User: The target is a (2Fe-2S) ferredoxin domain-containing protein from unclassified Cyanobacteriota.

Target sequence: MGCSNKIIVCTRGKSCKKKDSPKVFKRLKKLIEESELENVFKVSSSDCFGLCKHGPVVRLKPDGLSYGGVNKDDCGEILSRHAKRRKPIKRLLLKKAR

Starting minibinder sequence: SSKSKSKYAKMNRMMDLVTEAYEKAEAKGDKDAVAIFDAFMDNPFSPENKKSFARAAKEIMGEKEAEEVLKIVEELAGSEKIVEFFAKFR

Structure prediction before any mutation:
Amino acid sequence: MGCSNKIIVCTRGKSCKKKDSPKVFKRLKKLIEESELENVFKVSSSDCFGLCKHGPVVRLKPDGLSYGGVNKDDCGEILSRHAKRRKPIKRLLLKKAR
Amino acid sequence: SSKSKSKYAKMNRMMDLVTEAYEKAEAKGDKDAVAIFDAFMDNPFSPENKKSFARAAKEIMGEKEAEEVLKIVEELAGSEKIVEFFAKFR
């Protein structure tokens, strides 16, 4: 029964920077602040997970799910699905989730 | 936001309880209860979803836990931003 408390955006790889991963990170933080969810979700940035070619990459812990090809417009859906204990967003889900 | 930890702990408590009830309903093959709990998790602030939850929850999760969930929903309904978040995103 996983409830994600940590959202990690890979922003520091060379490929991730070119794919607007910092914009995804900023959008998630803004939405969390605007929705009063700061104590439910922790958003952080990190180094590459070996997944930068699929970027922008968003990883959810403790669930262990990784999303790729994330657009800033997907961020609301990501937060909603995890706040509501819903199934992952299939179109974004990376099949080799580590 | 500087909202208290208690509010967020209560939201997690509510979602844990309803998820457990959902899983019990699935295990029993109770498709109507599954649909009711699914809708409640999507938007627990909807009057229709609260009414349906109140009908279905007693048998599956017990009266005390169902009452606890509804109290938490009422408490969280005081935050317009939380209510808007649930209504805005599926």

Reply: All structures and binding effects here are computed estimates, untested by experiment.

User: With the starting binder as the template, does binding get worse or better with D16E+F86W?

Reply: Worse, the prediction says. In the template, D16 on helix 1 forms a salt bridge with target R85, while F86 on helix 5 rests against target K84 and hydrogen-bonds to it through the backbone. Both mutations keep the general chemistry but add size, which may suit this patch poorly. The mutant has no reliable pose, so its contacts are unknown.

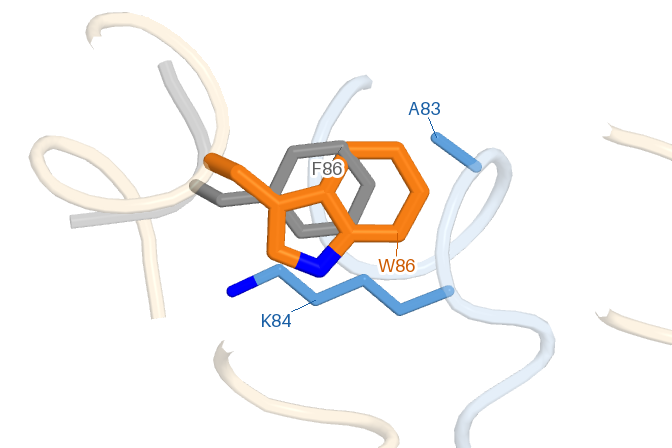
F86W is shown near target A83 and K84, with the old side chain gray, the new one orange and target residues blue. These views use one predicted model apiece and draw its polar contacts as dashes; the discussion ignores those that don't recur across predictions.

User: Would M41Q+K81T+R90Y be preferred over the template for engaging the target?

Reply: No, the template is predicted to bind far better. Its M41, on helix 2, only grazes target K84, its K81 lies against target S35 and E36, and its terminal R90 makes a backbone hydrogen bond to target S80. The mutant removes two positive charges and cannot be placed with confidence, so no one mutation can be blamed.

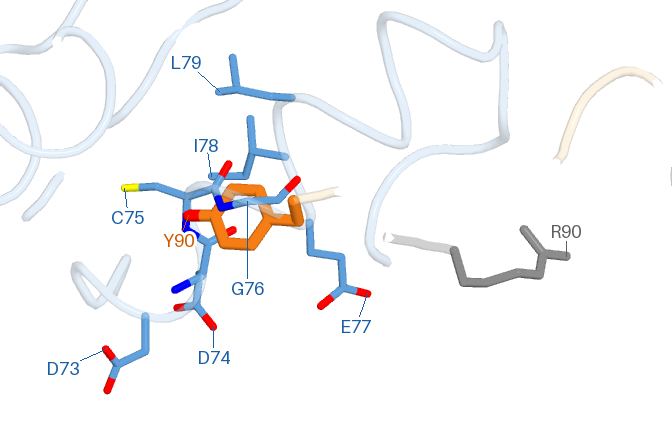
R90Y is overlaid on the template's pose, beside target D73 through L79.

User: How does binding shift, if at all, with M15F+F86Y?

Reply: It is predicted to shift downward. Binder M15 lies along target K84 and R85, and binder F86 also meets K84. A rigid ring replacing flexible methionine, or the added hydroxyl, may fit badly against those long side chains, but there is no dependable pose to check.

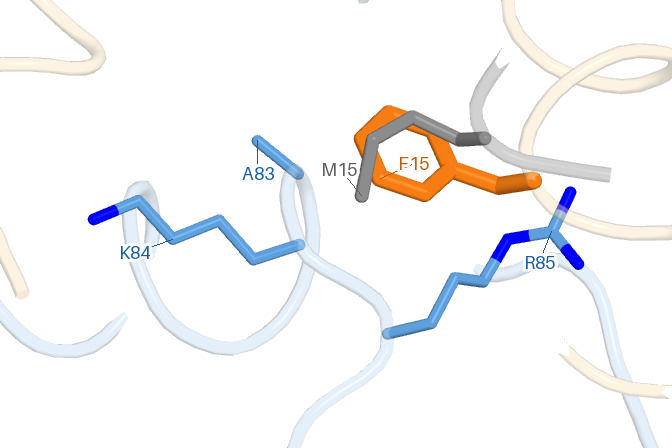
M15F is shown with target A83, K84 and R85.

User: Does S1T+D38Q+K81E strengthen the binder's hold on the target?

Reply: No, modelled binding gets weaker. Binder S1 has no lasting contact, but D38 on helix 2 holds target R86 through a salt bridge and a backbone hydrogen bond. Glutamine cannot form that bridge, and K81E puts a negative charge near target E36. Either could hurt, though the mutant's placement is too uncertain to tell.

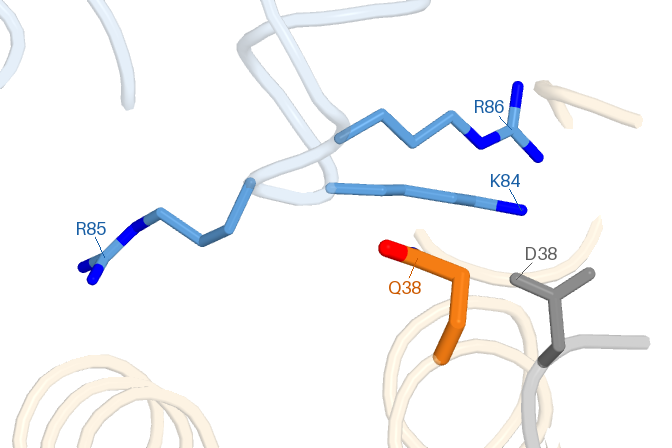
D38Q is shown with target K84, R85 and R86.

User: Is Y8H+F85Y+F89L likely to make the binder stickier?

Reply: No, it is predicted to be much less sticky. Binder Y8 covers target E36, L37, N39 and V40 and hydrogen-bonds to the E36 backbone. Binder F85 sits among target S35, L37, L79, S80 and A83, while binder F89 touches target G76. A hydroxyl could be costly in the largely nonpolar site around F85, but three aromatic contacts change together and no convincing pose emerges.

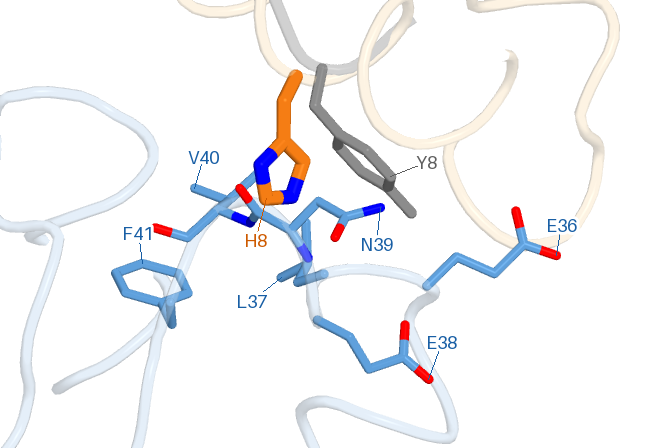
Y8H is overlaid on the template's pose, beside target E36 through F41.

User: Does binding get worse or better with D42N+F89Y?

Reply: Better, by prediction, and this mutant becomes the template. On helix 2, N42 gives up aspartate's salt bridges to target K84 and R86, but keeps the backbone hydrogen bond to K84 and adds a side-chain one. Near the binder's C terminus, Y89 still touches target G76 and keeps its backbone bond to K84, while its bond to target S80 gives way to packing. Binder Y8 also gains a hydrogen bond to the backbone of target N5. A neutral amide seems acceptable beside this basic patch, though the credit cannot be divided between the mutations.

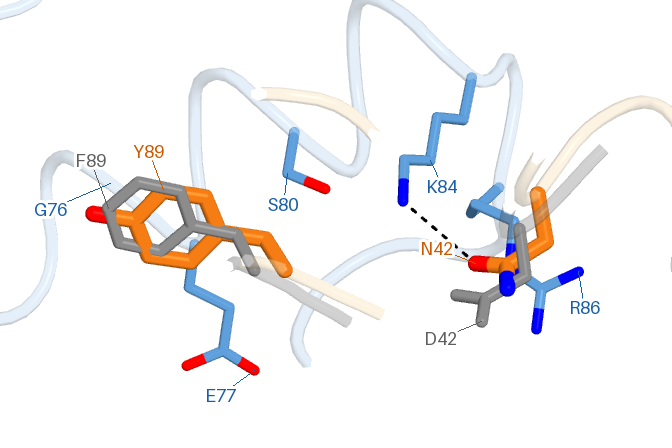
F89Y and D42N are shown with target G76, E77, S80, K84 and R86.

User: Would D38E+K81T be preferred over this template?

Reply: No, the template is expected to bind better. Binder E38 keeps the salt bridge to target R86 but loses the backbone hydrogen bond. Binder T81 touches target S35 and E36 just as lysine does, though without a positive charge near E36. The lost bond or the lost charge could explain the decline.

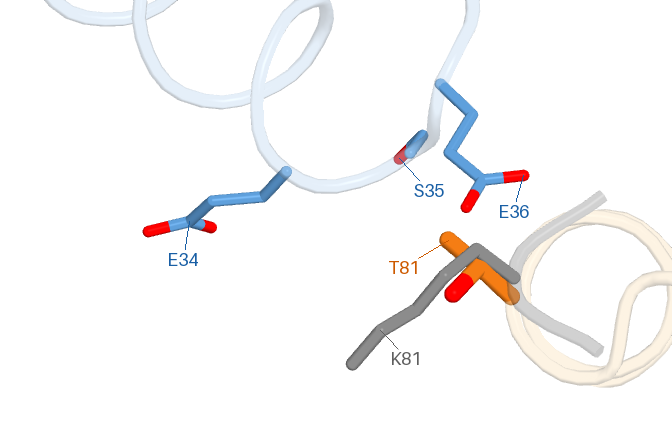
K81T is shown with target E34, S35 and E36.

User: How does binding shift, if at all, with R90K?

Reply: It shows essentially no predicted shift, so the template keeps R90. That arginine now only brushes target S80, K84 and R86, and lysine similarly brushes S80 and K84. Exchanging basic residues at such a loosely engaged end seems to matter little.

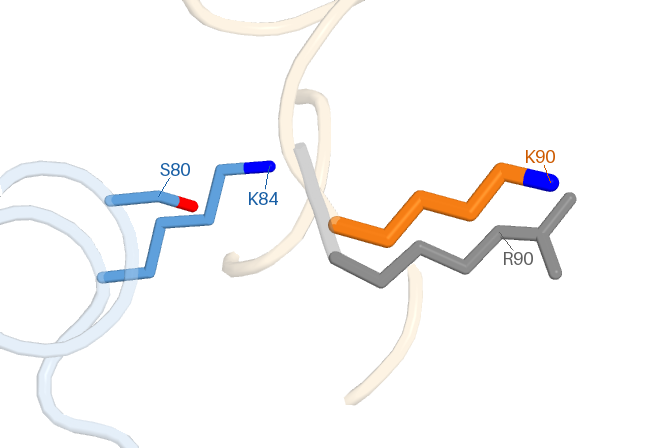
R90K is shown with target S80 and K84.

User: Does M41R strengthen the binder's hold?

Reply: Yes, it strengthens predicted binding, and R41 enters the template. Methionine hardly reaches target K84, whereas arginine hydrogen-bonds to the backbone of target R85. A positive residue beside a basic loop looks unpromising, but a long hydrogen-bond donor can reach a backbone carbonyl, which plausibly explains the gain. Binder N42 also settles against target R86, and binder R90 gains a backbone bond to target R81. Binder Y8 loses its bond to target N5, and binder M11 its contact with target V40.

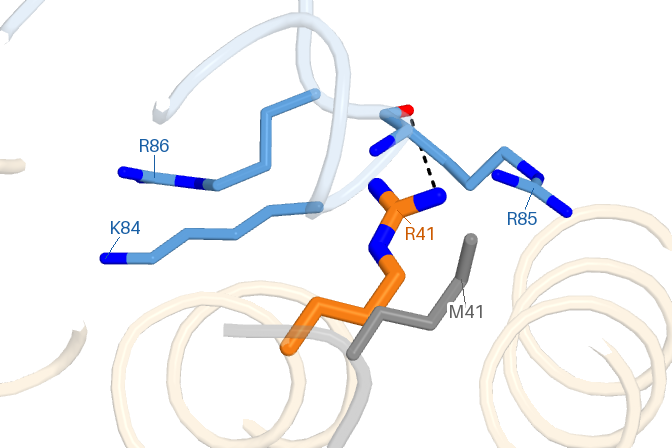
M41R is shown with target K84, R85 and R86.

User: Is R41I+F86L likely to make the binder stickier?

Reply: No, it is modelled as far less sticky. Binder I41 leans on target K84 and R86 but cannot make arginine's hydrogen bond to the R85 backbone. Binder L86 keeps the same kinds of contact with K84 as phenylalanine. Binder N42 loses its side-chain bond to K84 and its packing on R86, and binder K7 loses its salt bridge to target E36. New contacts with target N5, V40 and S80 apparently fail to compensate. The loss of R41 is a reasonable suspect, although F86L may contribute.

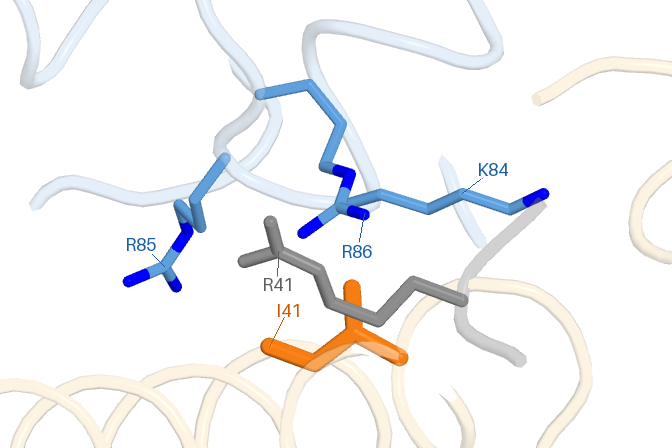
R41I is shown with target K84, R85 and R86.

User: Does binding get worse or better with F86G+Y89E?

Reply: Much worse, according to the prediction, with no trustworthy pose. Glycine removes the ring that rests on target K84 and may loosen helix 5. Glutamate replaces the ring over target G76 with a negative charge close to target E77. The backbone groups that bond to the target remain, but they probably need those side chains to position them.

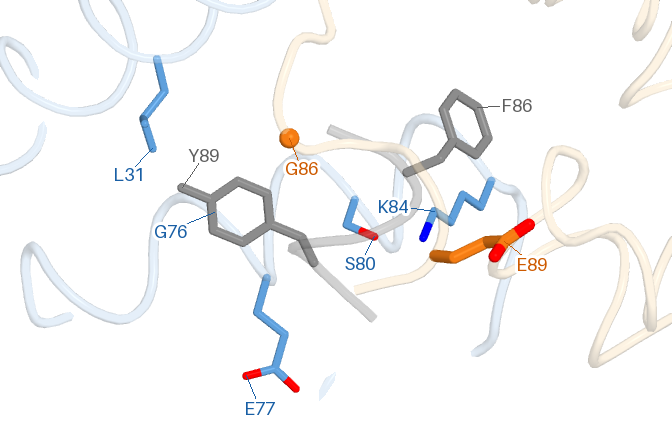
Y89E and F86G are overlaid on the template's pose, with target L31, G76, E77, S80 and K84.

User: Would Y8Q+M11L+S79R be preferred over the template?

Reply: Yes, it is predicted to bind better, and all three mutations carry forward. In the loop before helix 5, R79 turns serine's hydrogen bond with target E36 into a salt bridge, while binder K7 loses its own bridge to E36. On helix 1, Q8 keeps only tyrosine's contact with target N39, letting go of C3 and V40, and L11 touches target V40 where methionine touches L37.

Binder N12 trades a hydrogen bond to target R85 for bonds to target N5 and the V40 backbone. Binder Y89 gains packing on target S80, and R90 loses its bond to target R81. The new charge pair and the rearranged helix 1 contacts could both help.

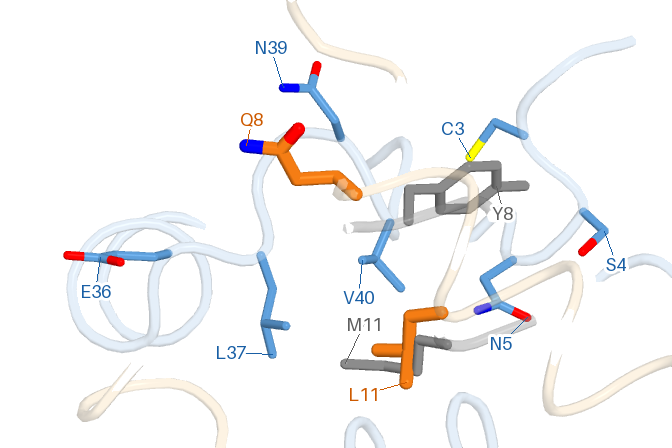
Y8Q and M11L are shown with target C3, S4, N5, E36, L37, N39 and V40.

User: How does binding shift, if at all, with N12M+T19S?

Reply: It shifts sharply downward in the prediction, and the pose becomes uncertain. Binder N12 lies against target V40 and hydrogen-bonds to its backbone and to target N5, bonds that methionine cannot reproduce. Binder T19 only skims target R85, so it seems the less likely cause.

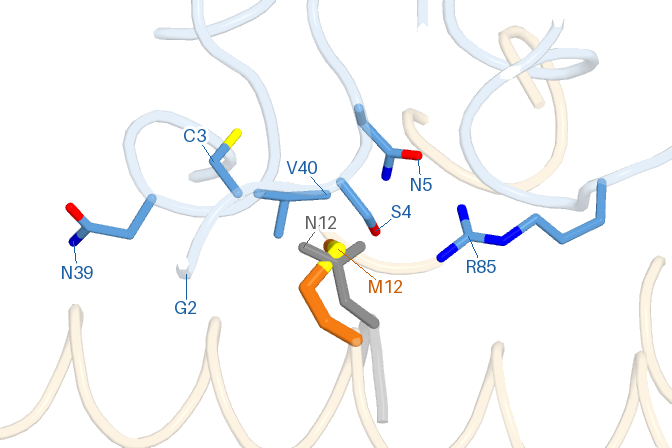
N12M is overlaid on the template's pose, with target G2 through N5, N39, V40 and R85.

User: Does N12M alone strengthen the binder's hold?

Reply: No, predicted binding gets far weaker, again without a reliable pose. N12M is therefore enough to cause a large loss without T19S. This spot beside target N5 and V40 appears to suit a compact polar amide better than a longer, nonpolar side chain.

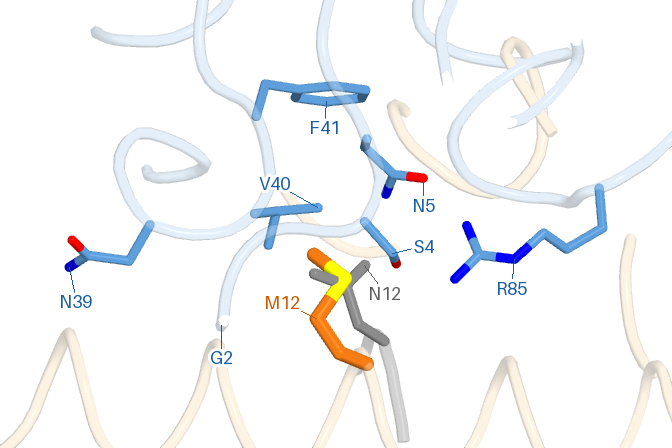
N12M is overlaid on the template's pose, with target G2, S4, N5, N39 through F41 and R85.

User: Is R41L+Y89F likely to make the binder stickier?

Reply: No, it is expected to be far less sticky, and its position on the target is unresolved. Binder R41 lies against target R85 and bonds to its backbone, while Y89 rests on target G76 and S80. Leucine removes the hydrogen-bond donor at 41, and phenylalanine removes the hydroxyl at 89. The result echoes the mutant containing R41I, although both carry a second mutation.

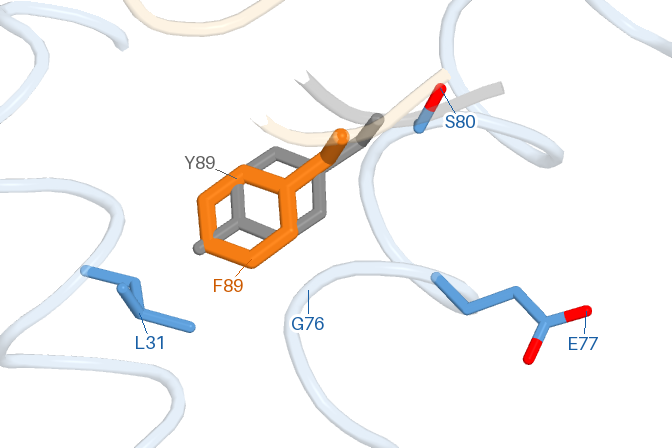
Y89F is shown with target L31, G76, E77 and S80.

User: Does binding get worse or better with S4R+K7A?

Reply: Better, the prediction says, so both mutations are kept. Neither S4 nor K7 on helix 1 has a lasting target contact in the template. A7 still has none, but R4 lies against target E36 and forms a salt bridge with target E38. Binder Q8 gains hydrogen bonds to the backbones of target E36 and E38 and packs against L37. Meanwhile, binder L11 leaves target V40, and N12 loses its bonds to target N5 and V40, so those bonds are not indispensable. Arginine reaching the acidic loop is a plausible source of the gain, though K7A may help too.

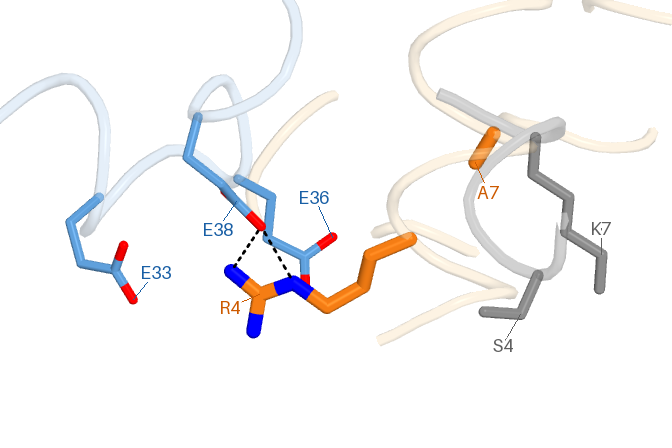
S4R and K7A are shown with target E33, E36 and E38, with the old binder overlaid on the new pose.

User: Which design is best overall, and what does this target want from a binder?

Reply: The best carries S4R+K7A+Y8Q+M11L+M41R+D42N+S79R+F89Y. It is predicted to bind far better than the starting binder, with a confidently modelled interface.

Final sequence: SSKRKSAQAKLNRMMDLVTEAYEKAEAKGDKDAVAIFDAFRNNPFSPENKKSFARAAKEIMGEKEAEEVLKIVEELAGREKIVEFFAKYR

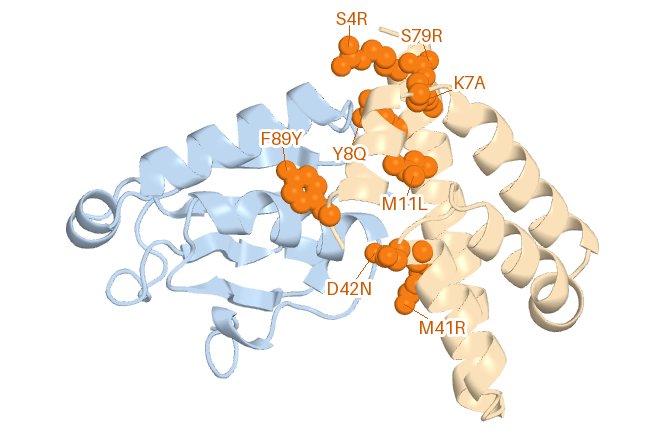
The whole final complex is shown with the target pale blue, the binder pale orange and the side chains that differ from the start as orange spheres.

Along the target's E36 to V40 loop, the predictions favor arginines at binder positions 4 and 79 to pair with the glutamates, and a glutamine at 8 to bond with the exposed backbone. At the target's K84 to R86 stretch, they favor a mixture: binder D16 and D38 for salt bridges, R41 and N42 for hydrogen bonds, and M15 and F86 for packing. Binder F85 covers the site around target L37 and L79, and Y89 covers target G76.

The predictions disfavor methionine at binder position 12. They also argue against branched nonpolar residues at 41 and against replacing D38, K81 or F86, though that evidence comes from combined mutations. The clearest single gain is arginine at 41, which suggests looking for reachable backbone atoms as well as opposite charges.